Reading the interface of a nanobody against a DUF4258 protein

The starting design is a nanobody that rests all three binding loops, CDR1, CDR2 and CDR3, and some framework against a DUF4258 domain-containing protein from Methanospirillum.

Target: MTFAPEINQTSTHSGTGSTLELTEDKILKTFERIHILVDTRSIIFSAHARTRMFERGISSEDILPILSKGEIIETYDDDTPCPSFLMLGYIHDSVLHIVIAVCEDHIKIVTVYHPDNRWINDKMRR

Starting design: DVQLQESGGGSVQAGGSLTLSCTASGLGIRLQAMGWYRQAPGKERELIATINFLRLAWYKDSVQGRFIITRDNTGDNTKSTVTLQMNRLKPEDTAVYYCNTGPFLGRPETWGQGTRVTVSS

Co-folded model of the target and the binder:
Amino acid sequence: MTFAPEINQTSTHSGTGSTLELTEDKILKTFERIHILVDTRSIIFSAHARTRMFERGISSEDILPILSKGEIIETYDDDTPCPSFLMLGYIHDSVLHIVIAVCEDHIKIVTVYHPDNRWINDKMRR
Amino acid sequence: DVQLQESGGGSVQAGGSLTLSCTASGLGIRLQAMGWYRQAPGKERELIATINFLRLAWYKDSVQGRFIITRDNTGDNTKSTVTLQMNRLKPEDTAVYYCNTGPFLGRPETWGQGTRVTVSS
């Protein structure tokens, strides 16, 4: 995947949600952009995400449905270079968290993991 | 803040159908995913279906093909209603069913009061 050659490899994710009040319109536009970018396969996997996916036997085909059917449970508007989101989704009965950065012309998969007991119902931080 | 109003439930013979409904109210509620959990006697509560703001659904394997979740966002933009159509019910579907949404935009998870479904042999 080479459609975003100028992406800053130092995209950061704080691991702690820095929630800004987001308008309904902004969130709707974010979901619409995600849908478009998935449909055009405008998706880049970070080196970190690829390593985690390999370690856990997770394929890119497993990720795509979650980007479409999943839910955003946290937002990280302060992340650079693009705002990031924590998505929750499922492979069969297995739950995944995926951190994505949503840029104008691509999605970067930042990391992928199975939530552990630091999360209530896989959704709320303890 | 989010309010959830559940309805439906009841008793039915195996092979029958029931429909559960949940109306969520709140600012930005249409953007939140909504879902159904159930808790059978003596068991942990389990997630069985979700639906996101685009009306795209996920189902737990044990209900896939039998349960249909749908979502209506028309009308008042502070409300969203999800419906769970439960078909070909089995005794093992007997449980209390809970509507759930969130967390979202700083709001915590919100749970309905629960609706009992009993499926007799």

Residues are numbered sequentially along each chain, with no antibody scheme. Binder L31, F53 and L54 lie against the target helix spanning E24 to H35. Binder N52 hydrogen-bonds to the backbone of target S68, K69 and G70, binder L47 and W58 meet target Y90, and CDR3 reaches target N121, K123 and M124.

All structures and outcomes here are computed, not measured. Each candidate is built from and compared with the running best, initially the starting design.

What happens with N52S, P103A and E109D? N52 in CDR2 holds the target backbone, while P103 and E109 in CDR3 lie against target K123 and M124, with E109 also bonding to N121.

Result: This candidate is expected to be a much weaker binder, and it has no reliable pose. Shorter side chains may fail to reach their partners, though no single substitution can be blamed.

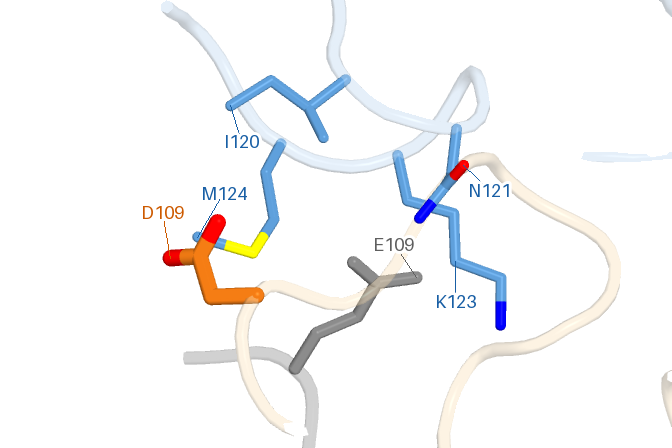
E109D overlaid on the earlier pose, with the old side chain gray, the new one orange, and target N121, K123 and M124 blue. The close-ups each come from a single predicted structure, whose polar contacts are dashed; the description keeps to bonds found in a majority of the models.

How do F53P, W58F and R107Y fare? In CDR2, F53 touches target L28 and F31, and W58 touches target Y90 and bonds to the H92 backbone. R107 in CDR3 has no consistent partner.

Result: A stronger binder is expected, and this becomes the running best. P53 keeps target F31, F58 keeps Y90 without the hydrogen bond, and Y107 finds L20. Binder F104 also gains target I73 and T75. Added nonpolar contact may outweigh the losses, but the credit is shared.

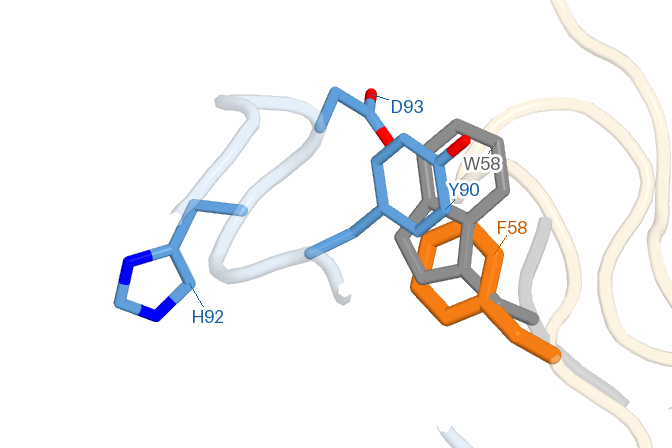
W58F beside target Y90, H92 and D93.

What about T50I, L56Q and F104W? In CDR2, T50 grazes target Y90 and L56 rests on S68 and K69. F104 in CDR3 meets target I27, I72, I73 and T75.

Result: The prediction is a much weaker binder, with no dependable placement. Tryptophan may crowd the patch, though either CDR2 substitution could also be responsible.

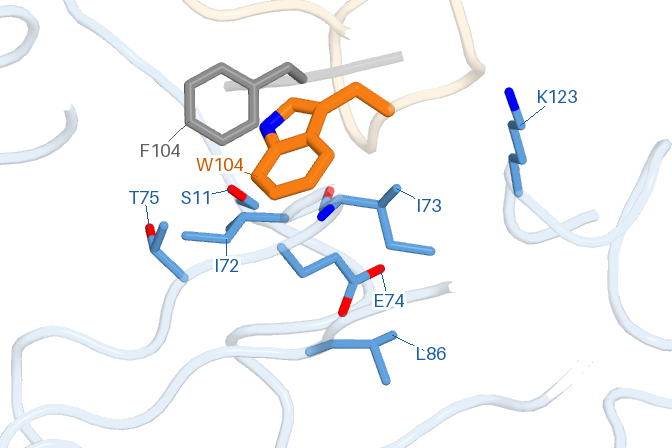
F104W overlaid on the earlier pose near target I72, I73 and T75.

What does F104L do alone at that largely nonpolar patch?

Result: It is expected to make a stronger binder and joins the running best. L104 touches only target I72 and I73, while neighboring binder P103 gains I73. The smaller side chain probably lets the loop settle better against the strand.

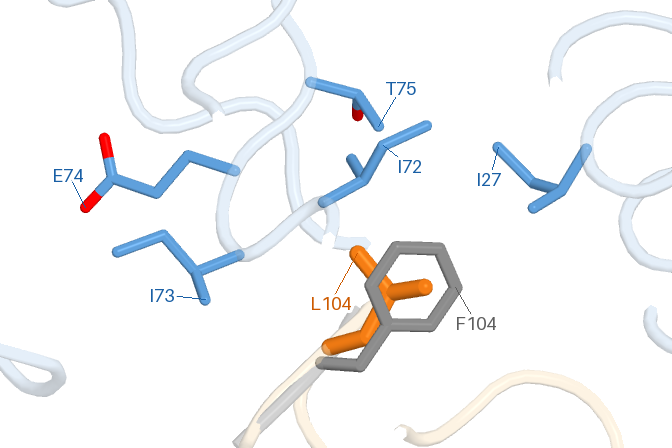
F104L with target I27, I72, I73 and T75.

How do A33N and P103A compare? A33 in CDR1 touches target E71, and P103 now spans target I73, K123 and M124.

Result: Expect a weaker binder. N33 merely touches target E71. A103 bonds to E71 through its backbone but loses the proline's packing, and binder N52 loses its bond to target G70. Removing the rigid ring may reshape CDR3.

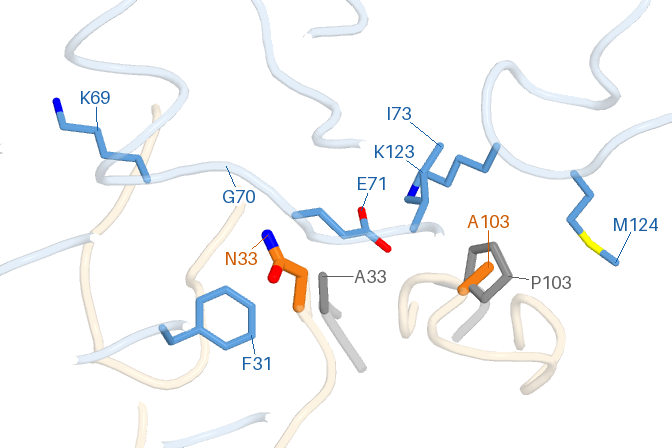
P103A and A33N near target E71, I73, K123 and M124.

What follows from L54K, L56A and L105F? In CDR2, L54 lies on target F31 and E32, and L56 on K69. L105 in CDR3 touches target T23.

Result: No trustworthy pose emerges, and a much weaker binder is expected. Trading both CDR2 leucines for a charge and a methyl group plausibly costs packing, though L105F may contribute.

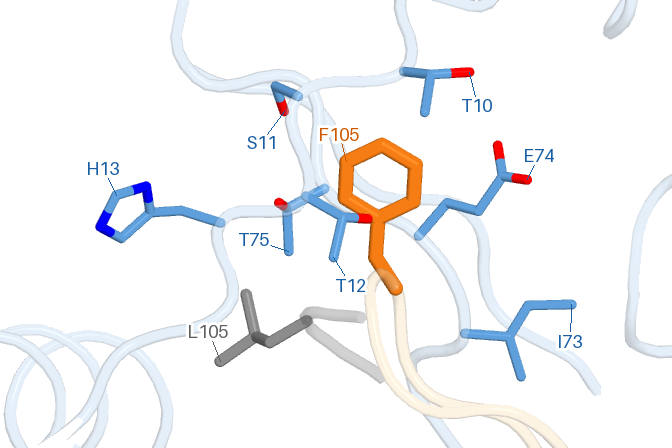
L105F overlaid on the earlier pose near target S11, T12, I73 and T75.

Where do G28K, L31A and L104F lead? In CDR1, G28 skims target L20 and L31 covers E24, I27 and L28. L104 sits on target I72 and I73.

Result: Predicted binding is about the same, so the running best stays. K28 reaches target E24, and A31 keeps its partners while adding a backbone bond to E24. F104 shifts to target I27. Gains in CDR1 may offset the return to phenylalanine.

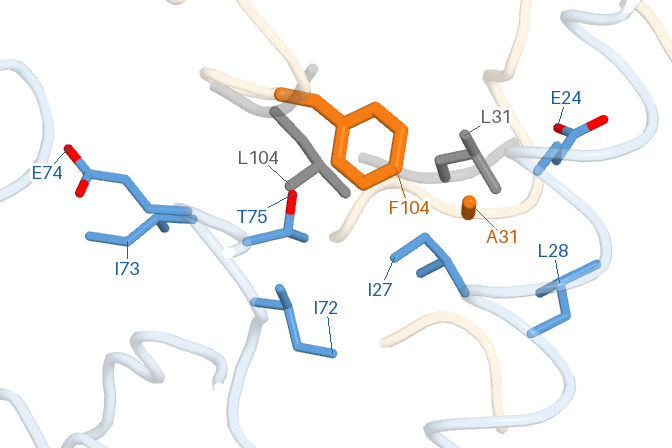
L31A and L104F with target E24, I27, L28, I72 and I73.

How do G28L, A33N and A57I perform? G28 is near target L20, A33 touches E71, and A57 in CDR2 just brushes K69.

Result: The candidate is expected to bind about as well as the running best and is set aside. Binder L28 now packs against target L20, and N33 hydrogen-bonds to E71, while I57 adds little contact. Binder L104 loses target I73, so gains and losses may cancel.

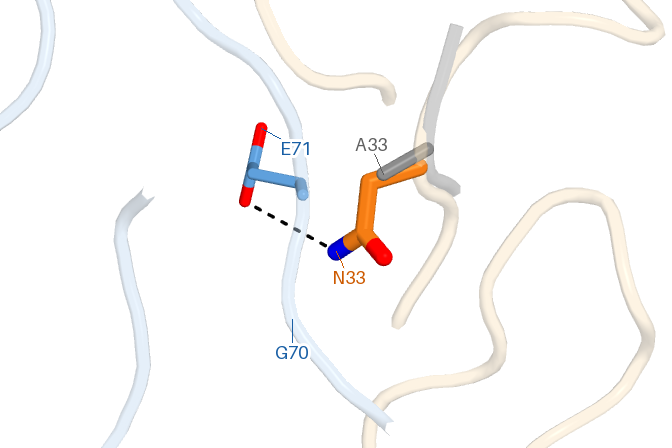
A33N beside target G70 and E71.

What happens with just G28L and A33N, near target L20 and E71?

Result: This pair is expected to give a stronger binder and is carried forward. The L20 packing and E71 hydrogen bond recur, binder E109 forms a salt bridge with target K123, and binder D61 no longer sits near the like-charged target D93. Leucine offers nonpolar surface that glycine lacks, and asparagine can donate a bond to glutamate, so both may help. The comparison marks A57I as the previous candidate's drawback, although its contacts do not show why.

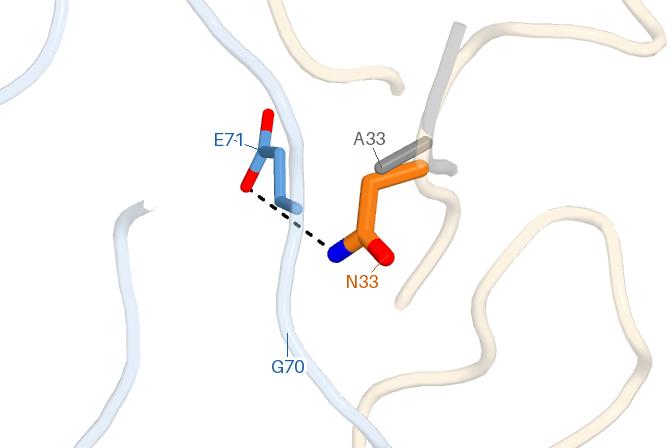
A33N with target G70 and E71.

What about L31F, L54F and F58M? L31 covers target E24, I27 and L28, L54 covers F31, E32 and H35, and F58 meets Y90.

Result: A much weaker binder is expected, and its placement is uncertain. The new rings may be too bulky against the helix, or methionine may suit target Y90 less well.

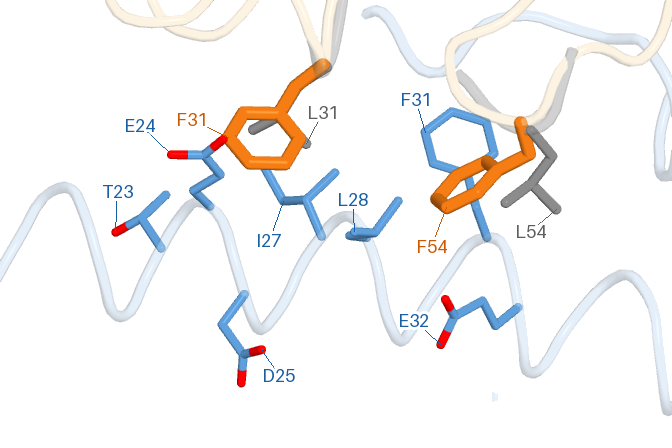
L54F and L31F overlaid on the earlier pose along target E24, I27, L28, F31 and E32.

How do L31Y, A57D and E109S fare? L31 sits on the target helix, A57 grazes target K69, and E109 engages N121, K123 and M124.

Result: This one is expected to be a far weaker binder. Y31 bonds to target E24 but loses L28, D57 remains peripheral, and S109 keeps only M124. Binder N33 and N52 also lose bonds to target E71 and G70. New contacts elsewhere apparently cannot replace these polar links.

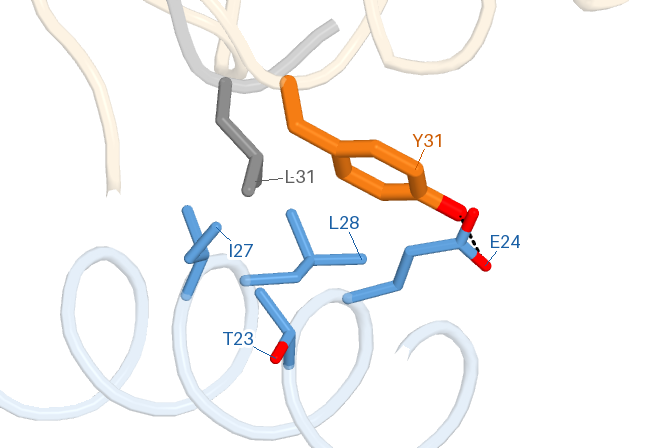
L31Y beside target E24, I27 and L28.

What do L31N and P53V bring? L31 touches target E24, I27 and L28, and P53 touches F31.

Result: The expectation is a much weaker binder. N31 retains only target I27, while V53 still meets F31. A polar amide probably suits this greasy helix face poorly, though losing proline may also alter CDR2.

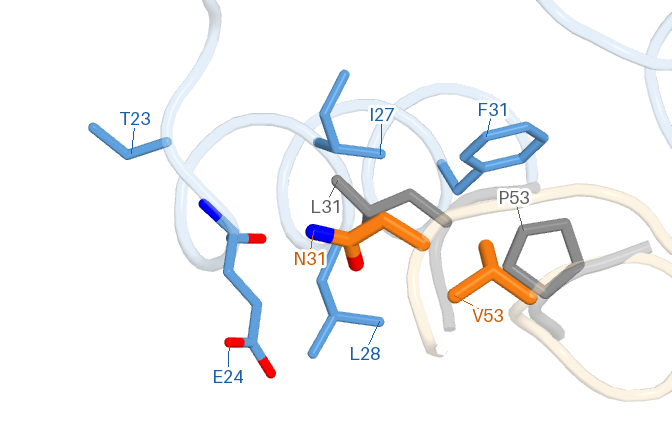
L31N and P53V with target E24, I27, L28 and F31.

How does CDR3 take P103L and E109F? P103 touches target I73, K123 and M124, while E109 bonds to N121, pairs with K123 and touches M124.

Result: Together they are expected to make a weaker binder. L103 loses target I73. F109 touches the same residues as before but cannot form the hydrogen bond or salt bridge, suggesting that packing alone is insufficient here.

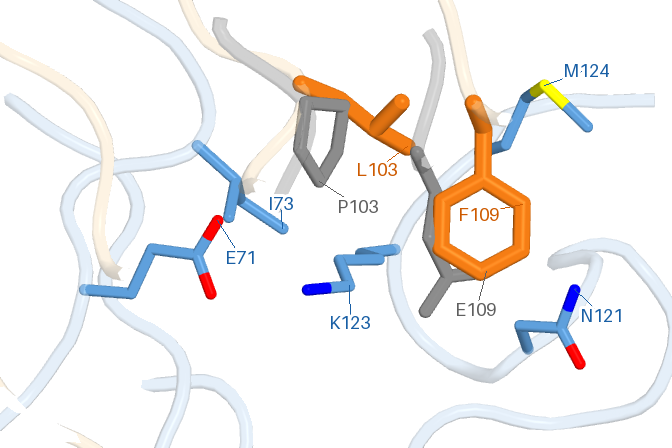
P103L and E109F near target I73, N121, K123 and M124.

What does P103N do alone, replacing the ring that meets target I73, K123 and M124?

Result: A weaker binder is predicted. N103 gains a bond to the target K123 backbone but loses I73, as alanine and leucine did. Proline's shape and stiffness seem worth more than that bond.

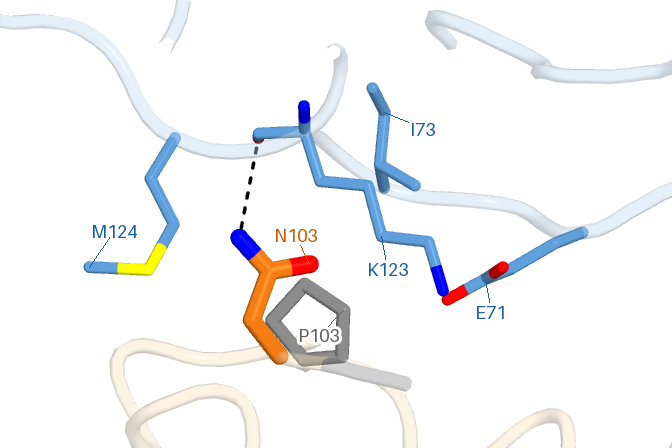
P103N with target I73, K123 and M124.

What comes of N52D, L54K and L105Y? N52 bonds to the target backbone from S68 to G70, L54 lies on F31, E32 and H35, and L105 now touches I27.

Result: The candidate is expected to be a much weaker binder and lacks a credible pose. Aspartate cannot donate hydrogen bonds as asparagine does, which may matter, but the other substitutions remain suspects.

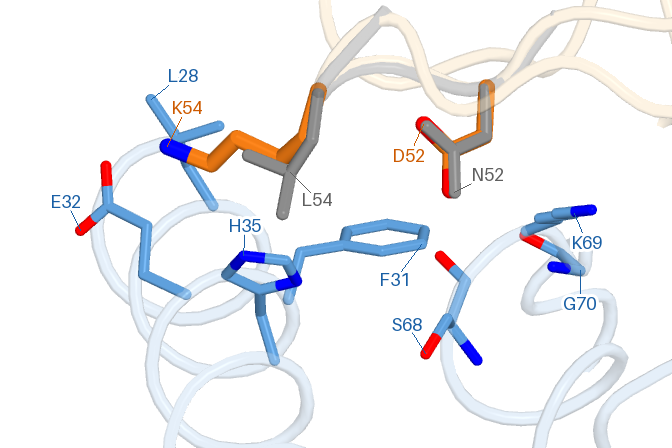
N52D and L54K overlaid on the earlier pose near target F31, E32, H35 and S68 to G70.

The best design overall carries G28L, A33N, F53P, W58F, F104L and R107Y. It is expected to be a much stronger binder than the start, and its interface is confidently modelled.

Final design: DVQLQESGGGSVQAGGSLTLSCTASGLLIRLQNMGWYRQAPGKERELIATINPLRLAFYKDSVQGRFIITRDNTGDNTKSTVTLQMNRLKPEDTAVYYCNTGPLLGYPETWGQGTRVTVSS

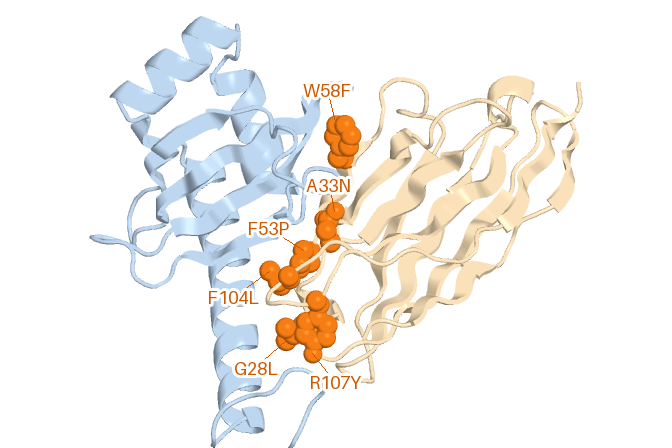
The final complex, with the target pale blue, the binder pale orange and the substituted side chains as orange spheres.

For this target, the predictions favor modest nonpolar side chains along the helix: binder L28 on target L20, L31 on I27 and L28, P53 and L54 on F31, and L105 on I27. They also favor binder L56 on target K69, F58 on Y90, and P103 and L104 against I73 and I72. The favored polar anchors are binder N52 to the target backbone at S68 to G70, N33 to E71, and E109 to N121 and K123.

The evidence is most direct for keeping proline at binder position 103, choosing leucine over phenylalanine at 104, and avoiding isoleucine at 57. More tentatively, since these substitutions came in groups, avoid polar or aromatic residues at 31, lysine at 54, aromatic rings at 105, and replacing N52 or E109.